Client: The target is an HTH merR-type domain-containing protein: MAHVSKRTIDYYTNLGILKAERSQSNYRYYDETAFETLQFIEKCKEMHMPLCEIKEKIEEKKKLLGINEHVSKQVNEVTDHIHRLEAELTELKPLLDELTDSQREKISKSLSGQTTALIQTLILLL

The starting design is a 92-residue minibinder: MISLVKVIEAIKEIWGILDPFVSKKDKKDFDKTYKKLKKLAKKLEKIKSKKKKKSKKEKKKIKKLKKKIKKKLFKLLALFEKQEKLLSEANQ

Modelled complex:
Amino acid sequence: MAHVSKRTIDYYTNLGILKAERSQSNYRYYDETAFETLQFIEKCKEMHMPLCEIKEKIEEKKKLLGINEHVSKQVNEVTDHIHRLEAELTELKPLLDELTDSQREKISKSLSGQTTALIQTLILLL
Amino acid sequence: MISLVKVIEAIKEIWGILDPFVSKKDKKDFDKTYKKLKKLAKKLEKIKSKKKKKSKKEKKKIKKLKKKIKKKLFKLLALFEKQEKLLSEANQ
């Protein structure tokens, strides 16, 4: 469990970064998703990242996951997707030399964005 | 279970596709971080491959390794985000 003060948790909840739940006995609690988000926030803070940037990364991650209709919680599927992506990129490499500079830049931007989402997910899963 | 080493290797392959668009400094920073990250991931996988209950000392080592791995992953994240931003600005 992360060593984070109650005041800090309340602060994140007020910012909309954490979602609080209520039990039947009306006690506030946080699910595993909130715990994972808290861990991500704490790691970003260790890297001296400003909180506004941390919030932006969390929102960006949510948007990317929401666009992907494949809602899978199973860790094995992430590994399989990565292997398929690697295989496809290996086949793509020789074709990249045939693309214009503009086409290569467009593809490189898309790959950078997808890889960013992957790394963010990997950090949360650890 | 996800093979962390295989995921890290895939990230390196994607970085290689970006290579023509990356500064020499960022290439050096990536390679340095990748090598350290791969070593840390191999150590973590070796410890976790043992099916025996982990001692208190081994659990502490796992926690420390995960922290180091996350730190290196944040460095890779920053490099990819920088590259994405630079490519977006160049195309506008």

Where do they meet?

Consultant: Binder helices 1 and 3 lie against a helical target surface. Its hydrophobic stretch includes Ile82, Leu89, Leu111, Ile119, Leu122 and Ile123, bordered by charged Glu86, Glu105 and Lys109. Every structure and outcome here is computed, not measured.

Client: In the first round, does F80G/E84L/S88F improve binding over the starting parent?

Consultant: No, predicted binding declines, so the parent stays. On binder helix 3, Phe80 rests against target Thr115 and Ile119, Glu84 meets target Ser112, and Ser88 hydrogen-bonds to target Lys109. The variant cannot be placed reliably. Glycine removes a large hydrophobic side chain and may loosen the helix, but no swap is isolated.

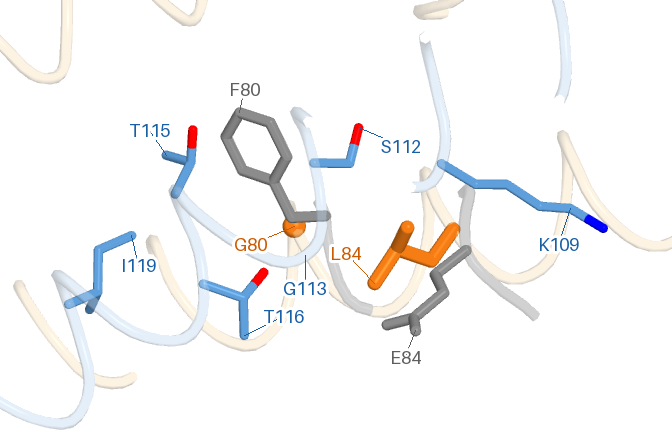
E84L and F80G near target Ser112, Thr115 and Ile119, with old side chains gray, new ones orange and target residues blue. In every panel, a dashed line is a polar contact in that particular model; a bond that most other predictions lack is treated as absent in the text.

Client: Tell me if M1Q/K67A/E84D compromises binding.

Consultant: No, predicted binding is intact, though no better, so the parent stays. Binder position 1 loses its backbone hydrogen bond to target Asn76, while the shorter Asp84 gains a hydrogen bond to target Ser112. Binder position 67 makes no lasting contact either way.

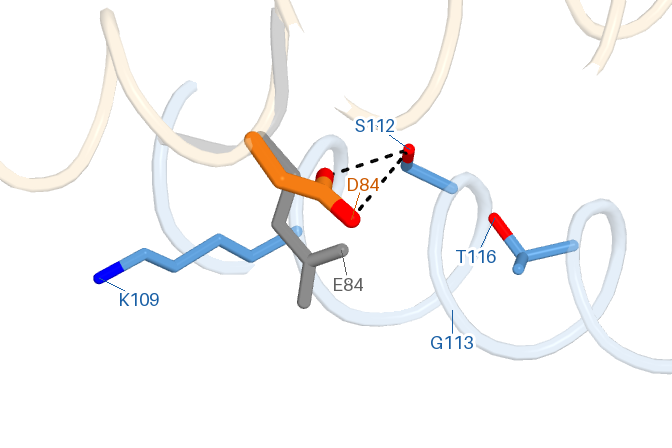
E84D near target Ser112 and Gly113, with the old binder overlaid on the new pose.

Client: Would I2L/E13A/N91H make a stronger or weaker binder?

Consultant: Neither; it is predicted to be comparable and is not kept. Binder Leu2 only grazes target Val75, where isoleucine also reaches Val78 and Thr79. E13A removes both a repulsion with target Glu86 and a salt bridge to Lys93, while binder His91 hydrogen-bonds to target Glu105. Gains and losses may cancel.

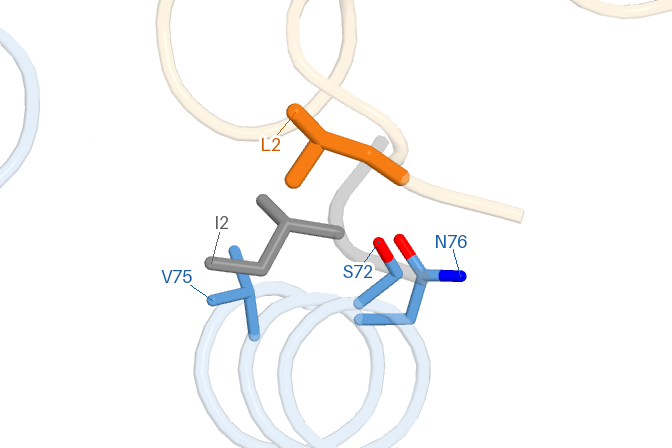
I2L near target Val75 and Asn76, with the old binder overlaid on the new pose.

Client: Is binding better after K75N, or not?

Consultant: Not better; the prediction is unchanged, as is the parent. Neither lysine nor asparagine at this helix 3 position holds a steady contact with the target.

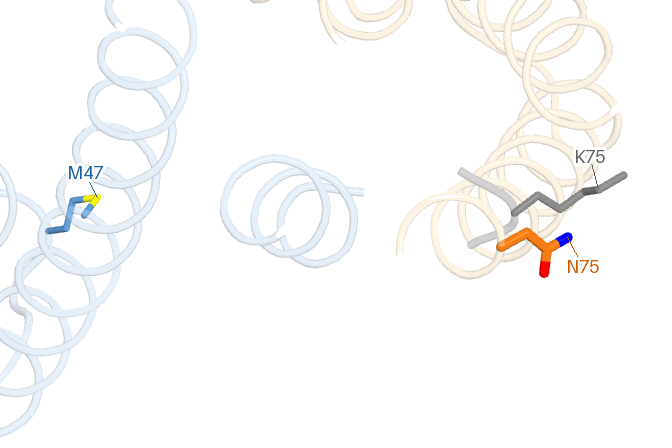
K75N with target Met47.

Client: Compared with the parent, does K6Y/I17W/L73K improve binding?

Consultant: No, modelled binding declines, and the swaps are dropped. In the parent, Lys6 touches target His83, Ile17 nestles among target Leu89, Leu96 and Leu111, and Leu73 meets target Ile119, Leu122 and Ile123. The variant has no dependable placement. Tryptophan may crowd one hydrophobic patch, and lysine may bury a charge in the other.

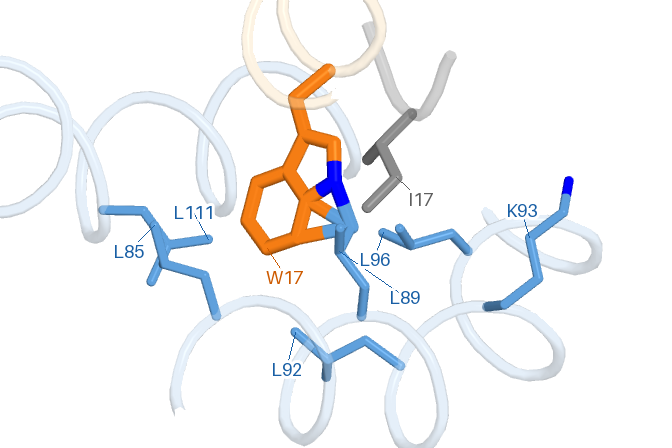
I17W near target Leu89, Leu96 and Leu111.

Client: Does I2F/A10P/E13Q compromise binding?

Consultant: It doesn't; it strengthens predicted binding and becomes the parent. In the binder's opening loop, Phe2 keeps target Val75 and trades Val78 and Thr79 for Leu122 and Leu125. On helix 1, Pro10 settles against target Ile82, which alanine only brushes. Binder Gln13 meets target Leu89, giving up the Lys93 salt bridge but ending the repulsion with Glu86. Any of these could contribute.

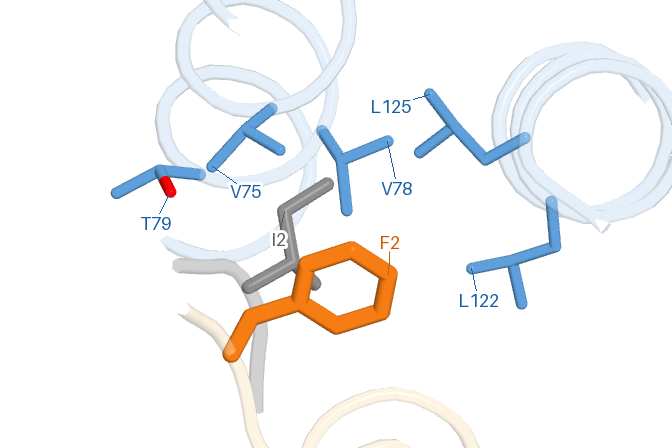
I2F near target Val75, Leu122 and Leu125.

Client: Would you call F2L/V7A/N91H stronger or weaker?

Consultant: Neither; computed binding is comparable, so the parent stays. Binder Leu2 and Ala7 largely withdraw from the hydrophobic surface around target Leu122, and N91H loses a hydrogen bond to target Glu105. New contacts from binder Phe21 and Phe80 may compensate.

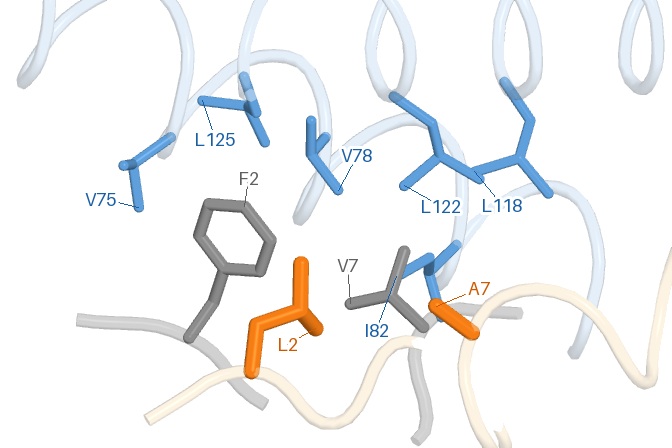
V7A and F2L near target Ile82, Leu122 and Leu125.

Client: Is binding better after L4I/E9R/L18I?

Consultant: Better, yes, by prediction, and these helix 1 swaps carry forward. Binder Arg9 reaches target Glu86, where glutamate makes no steady contact; a positive side chain plausibly suits that acidic neighbour. Binder position 4 shifts from target Leu122 to Leu126, while position 18 stays on target Ser108. Binder Gln13 also gains hydrogen bonds to target Thr90 and the Glu86 backbone. The credit cannot be divided.

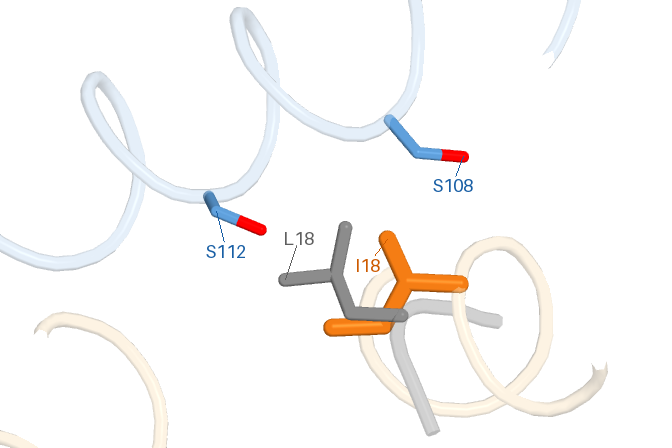
L18I near target Ser108 and Ser112.

Client: Does L77A/E81Q/A90R improve on that parent?

Consultant: Yes, predicted binding improves, giving a new parent. On helix 3, Arg90 forms a salt bridge with target Glu105, where alanine has no stable contact. Binder position 81 now makes a backbone hydrogen bond to target Thr116. Binder Ala77 keeps target Ile119 but releases Thr116 and Gln120. The added polar contacts may outweigh the lost packing.

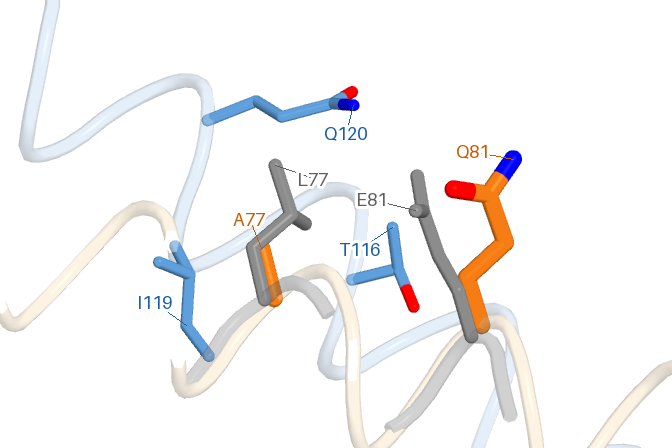
L77A and E81Q near target Thr116, Ile119 and Gln120.

Client: Tell me if F2L/P10D/K70I compromises binding.

Consultant: Yes, modelled binding is compromised, and the parent stays. Binder Pro10 lies against target Ile82, Leu85 and Glu86; aspartate loses that fit and puts a negative charge beside Glu86. That is a plausible cause, though not isolated. Binder position 2 moves from target Leu125 to Val78, while Ile70 keeps lysine's contacts with target Ile123 and Leu126.

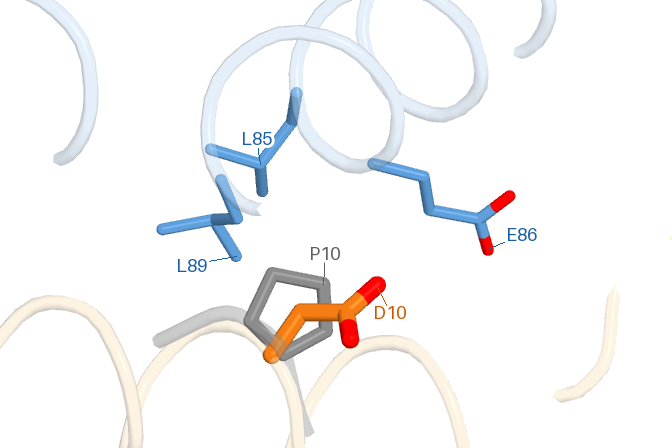
P10D near target Leu85, Glu86 and Leu89, with the old binder overlaid on the new pose.

Client: Would I17T/K70W/F80N be stronger or weaker?

Consultant: Far weaker, as predicted, so it is dropped. In the parent, Ile17 touches target Leu96 and Leu111, Lys70 lies along target Ile123 and Leu126, and Phe80 covers target Ser112, Thr115 and Ile119. Two hydrophobic anchors turn polar and a bulky ring arrives, but without a trustworthy pose, blaming these is inference.

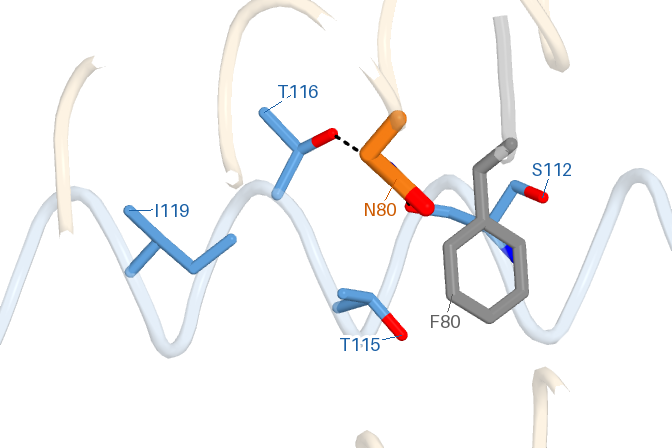
F80N near target Ser112, Thr115 and Ile119.

Client: Is binding better after S88T, or not?

Consultant: Not better; expected binding is unchanged, and serine stays. Threonine replaces the hydrogen bond to target Lys109 with a packing contact, suggesting that this bond is not essential.

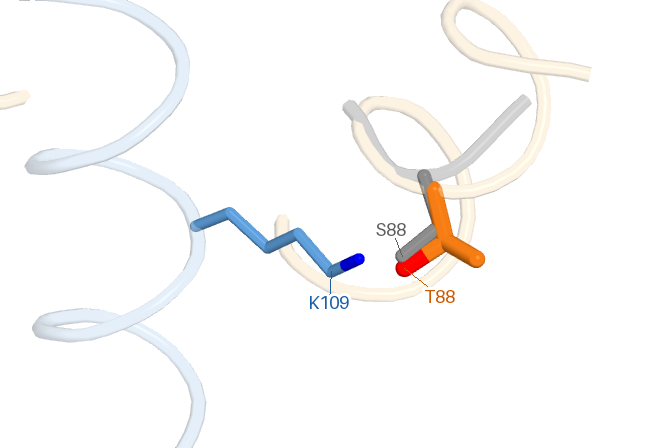
S88T beside target Lys109.

Client: Does F2L/V7A/I14V improve binding over the parent?

Consultant: No, predicted binding is on a par, and the parent stays. Binder Leu2 makes only glancing contacts, Ala7 loses target Ile82, and Val14 loses target Thr115 while keeping Leu89 and Leu111. These smaller nonpolar residues seem tolerated, perhaps helped by a new salt bridge from binder Arg9 to target Glu86.

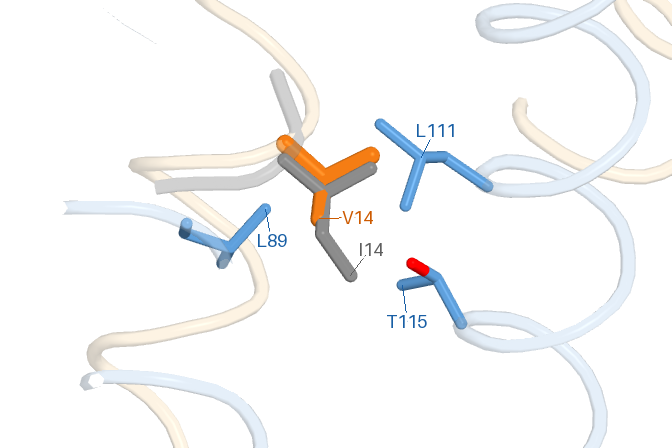
I14V near target Leu89, Leu111 and Thr115.

Client: Does V7A/I11K/N91R compromise binding?

Consultant: Yes, predicted binding is far worse, and the swaps are dropped. No reliable complex emerges. In the parent, Ile11 sits against target Thr115 and Ile119, Val7 meets target Ile82 and Leu122, and Asn91 skims target Glu105 and Lys109. Since earlier rounds tolerate V7A, a buried charge at binder position 11 is the leading suspect.

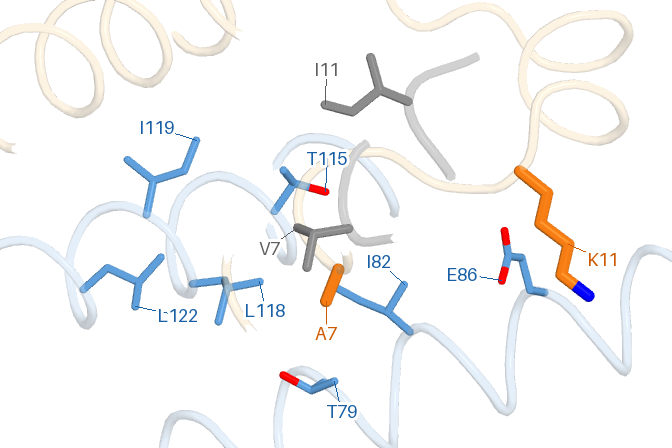
V7A and I11K near target Ile82, Thr115, Ile119 and Leu122.

Client: Would K6I give a stronger or weaker binder?

Consultant: Stronger, in the prediction, and it becomes the parent. On helix 1, lysine only brushes target Ile82 and Glu86, whereas isoleucine fits against Thr79 and Ile82. Binder Arg9 gains a hydrogen bond to target His83 and a salt bridge with Glu86, although binder Val7 loses target Ile82. This lone swap earns the credit, probably through better hydrophobic fit and its neighbour's new bonds.

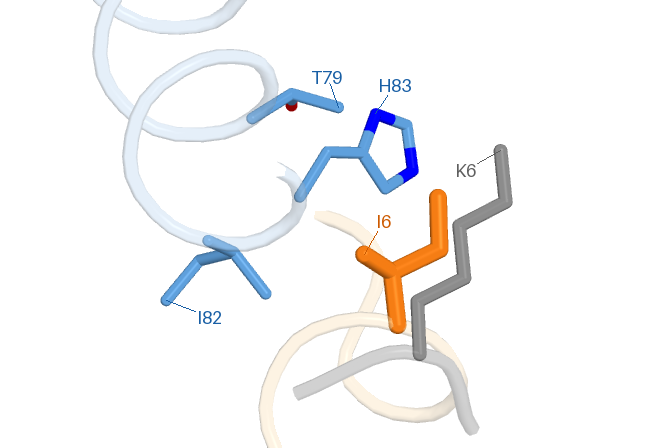
K6I near target Thr79, Ile82 and His83.

Client: Is binding better after V7A alone?

Consultant: Not better; computed binding is unchanged, so valine stays. Alanine still touches target Leu122, suggesting that valine's extra bulk adds little here.

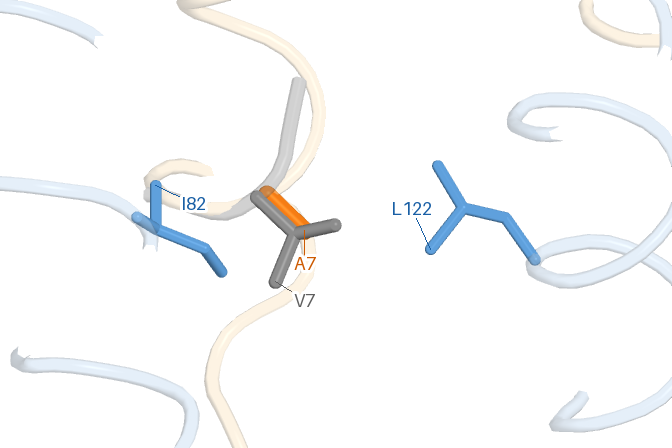
V7A near target Ile82 and Leu122.

Client: Which design is best overall?

Consultant: The one carrying I2F/L4I/K6I/E9R/A10P/E13Q/L18I/L77A/E81Q/A90R. It is predicted to bind far better than the start, with a confidently modelled interface.

Its sequence is: MFSIVIVIRPIKQIWGIIDPFVSKKDKKDFDKTYKKLKKLAKKLEKIKSKKKKKSKKEKKKIKKLKKKIKKKLFKLAALFQKQEKLLSERNQ

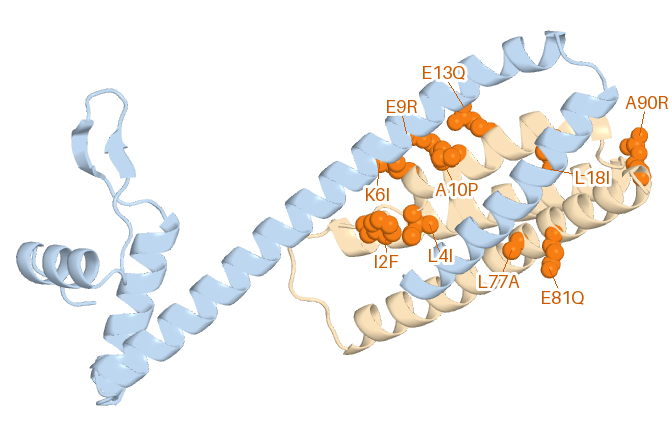
The whole final complex, with the target pale blue, the binder pale orange and side chains that differ from the start as orange spheres.

Client: What does this target want from a binder?

Consultant: The predictions favor a hydrophobic face across two helices. On binder helix 1, Ile6 and Pro10 cover target Ile82, Ile11 meets target Thr115 and Ile119, and Ile14 and Ile17 cover target Leu89 and Leu111. On helix 3, Leu73, Phe74 and Phe80 cover the stretch around target Ile119 and Ile123.

At the edges, they favor complementary polar groups: binder Arg9 and Arg90 opposite target Glu86 and Glu105, and neutral Gln13 bonding to target Thr90. Binder position 7 tolerates alanine, 75 asparagine and 88 threonine.

They disfavor an acid at binder position 10, charge at 11 or 73, a very bulky or polar residue at 17, and losing the ring at 80. Those warnings all come from combined swaps, so each remains an inference.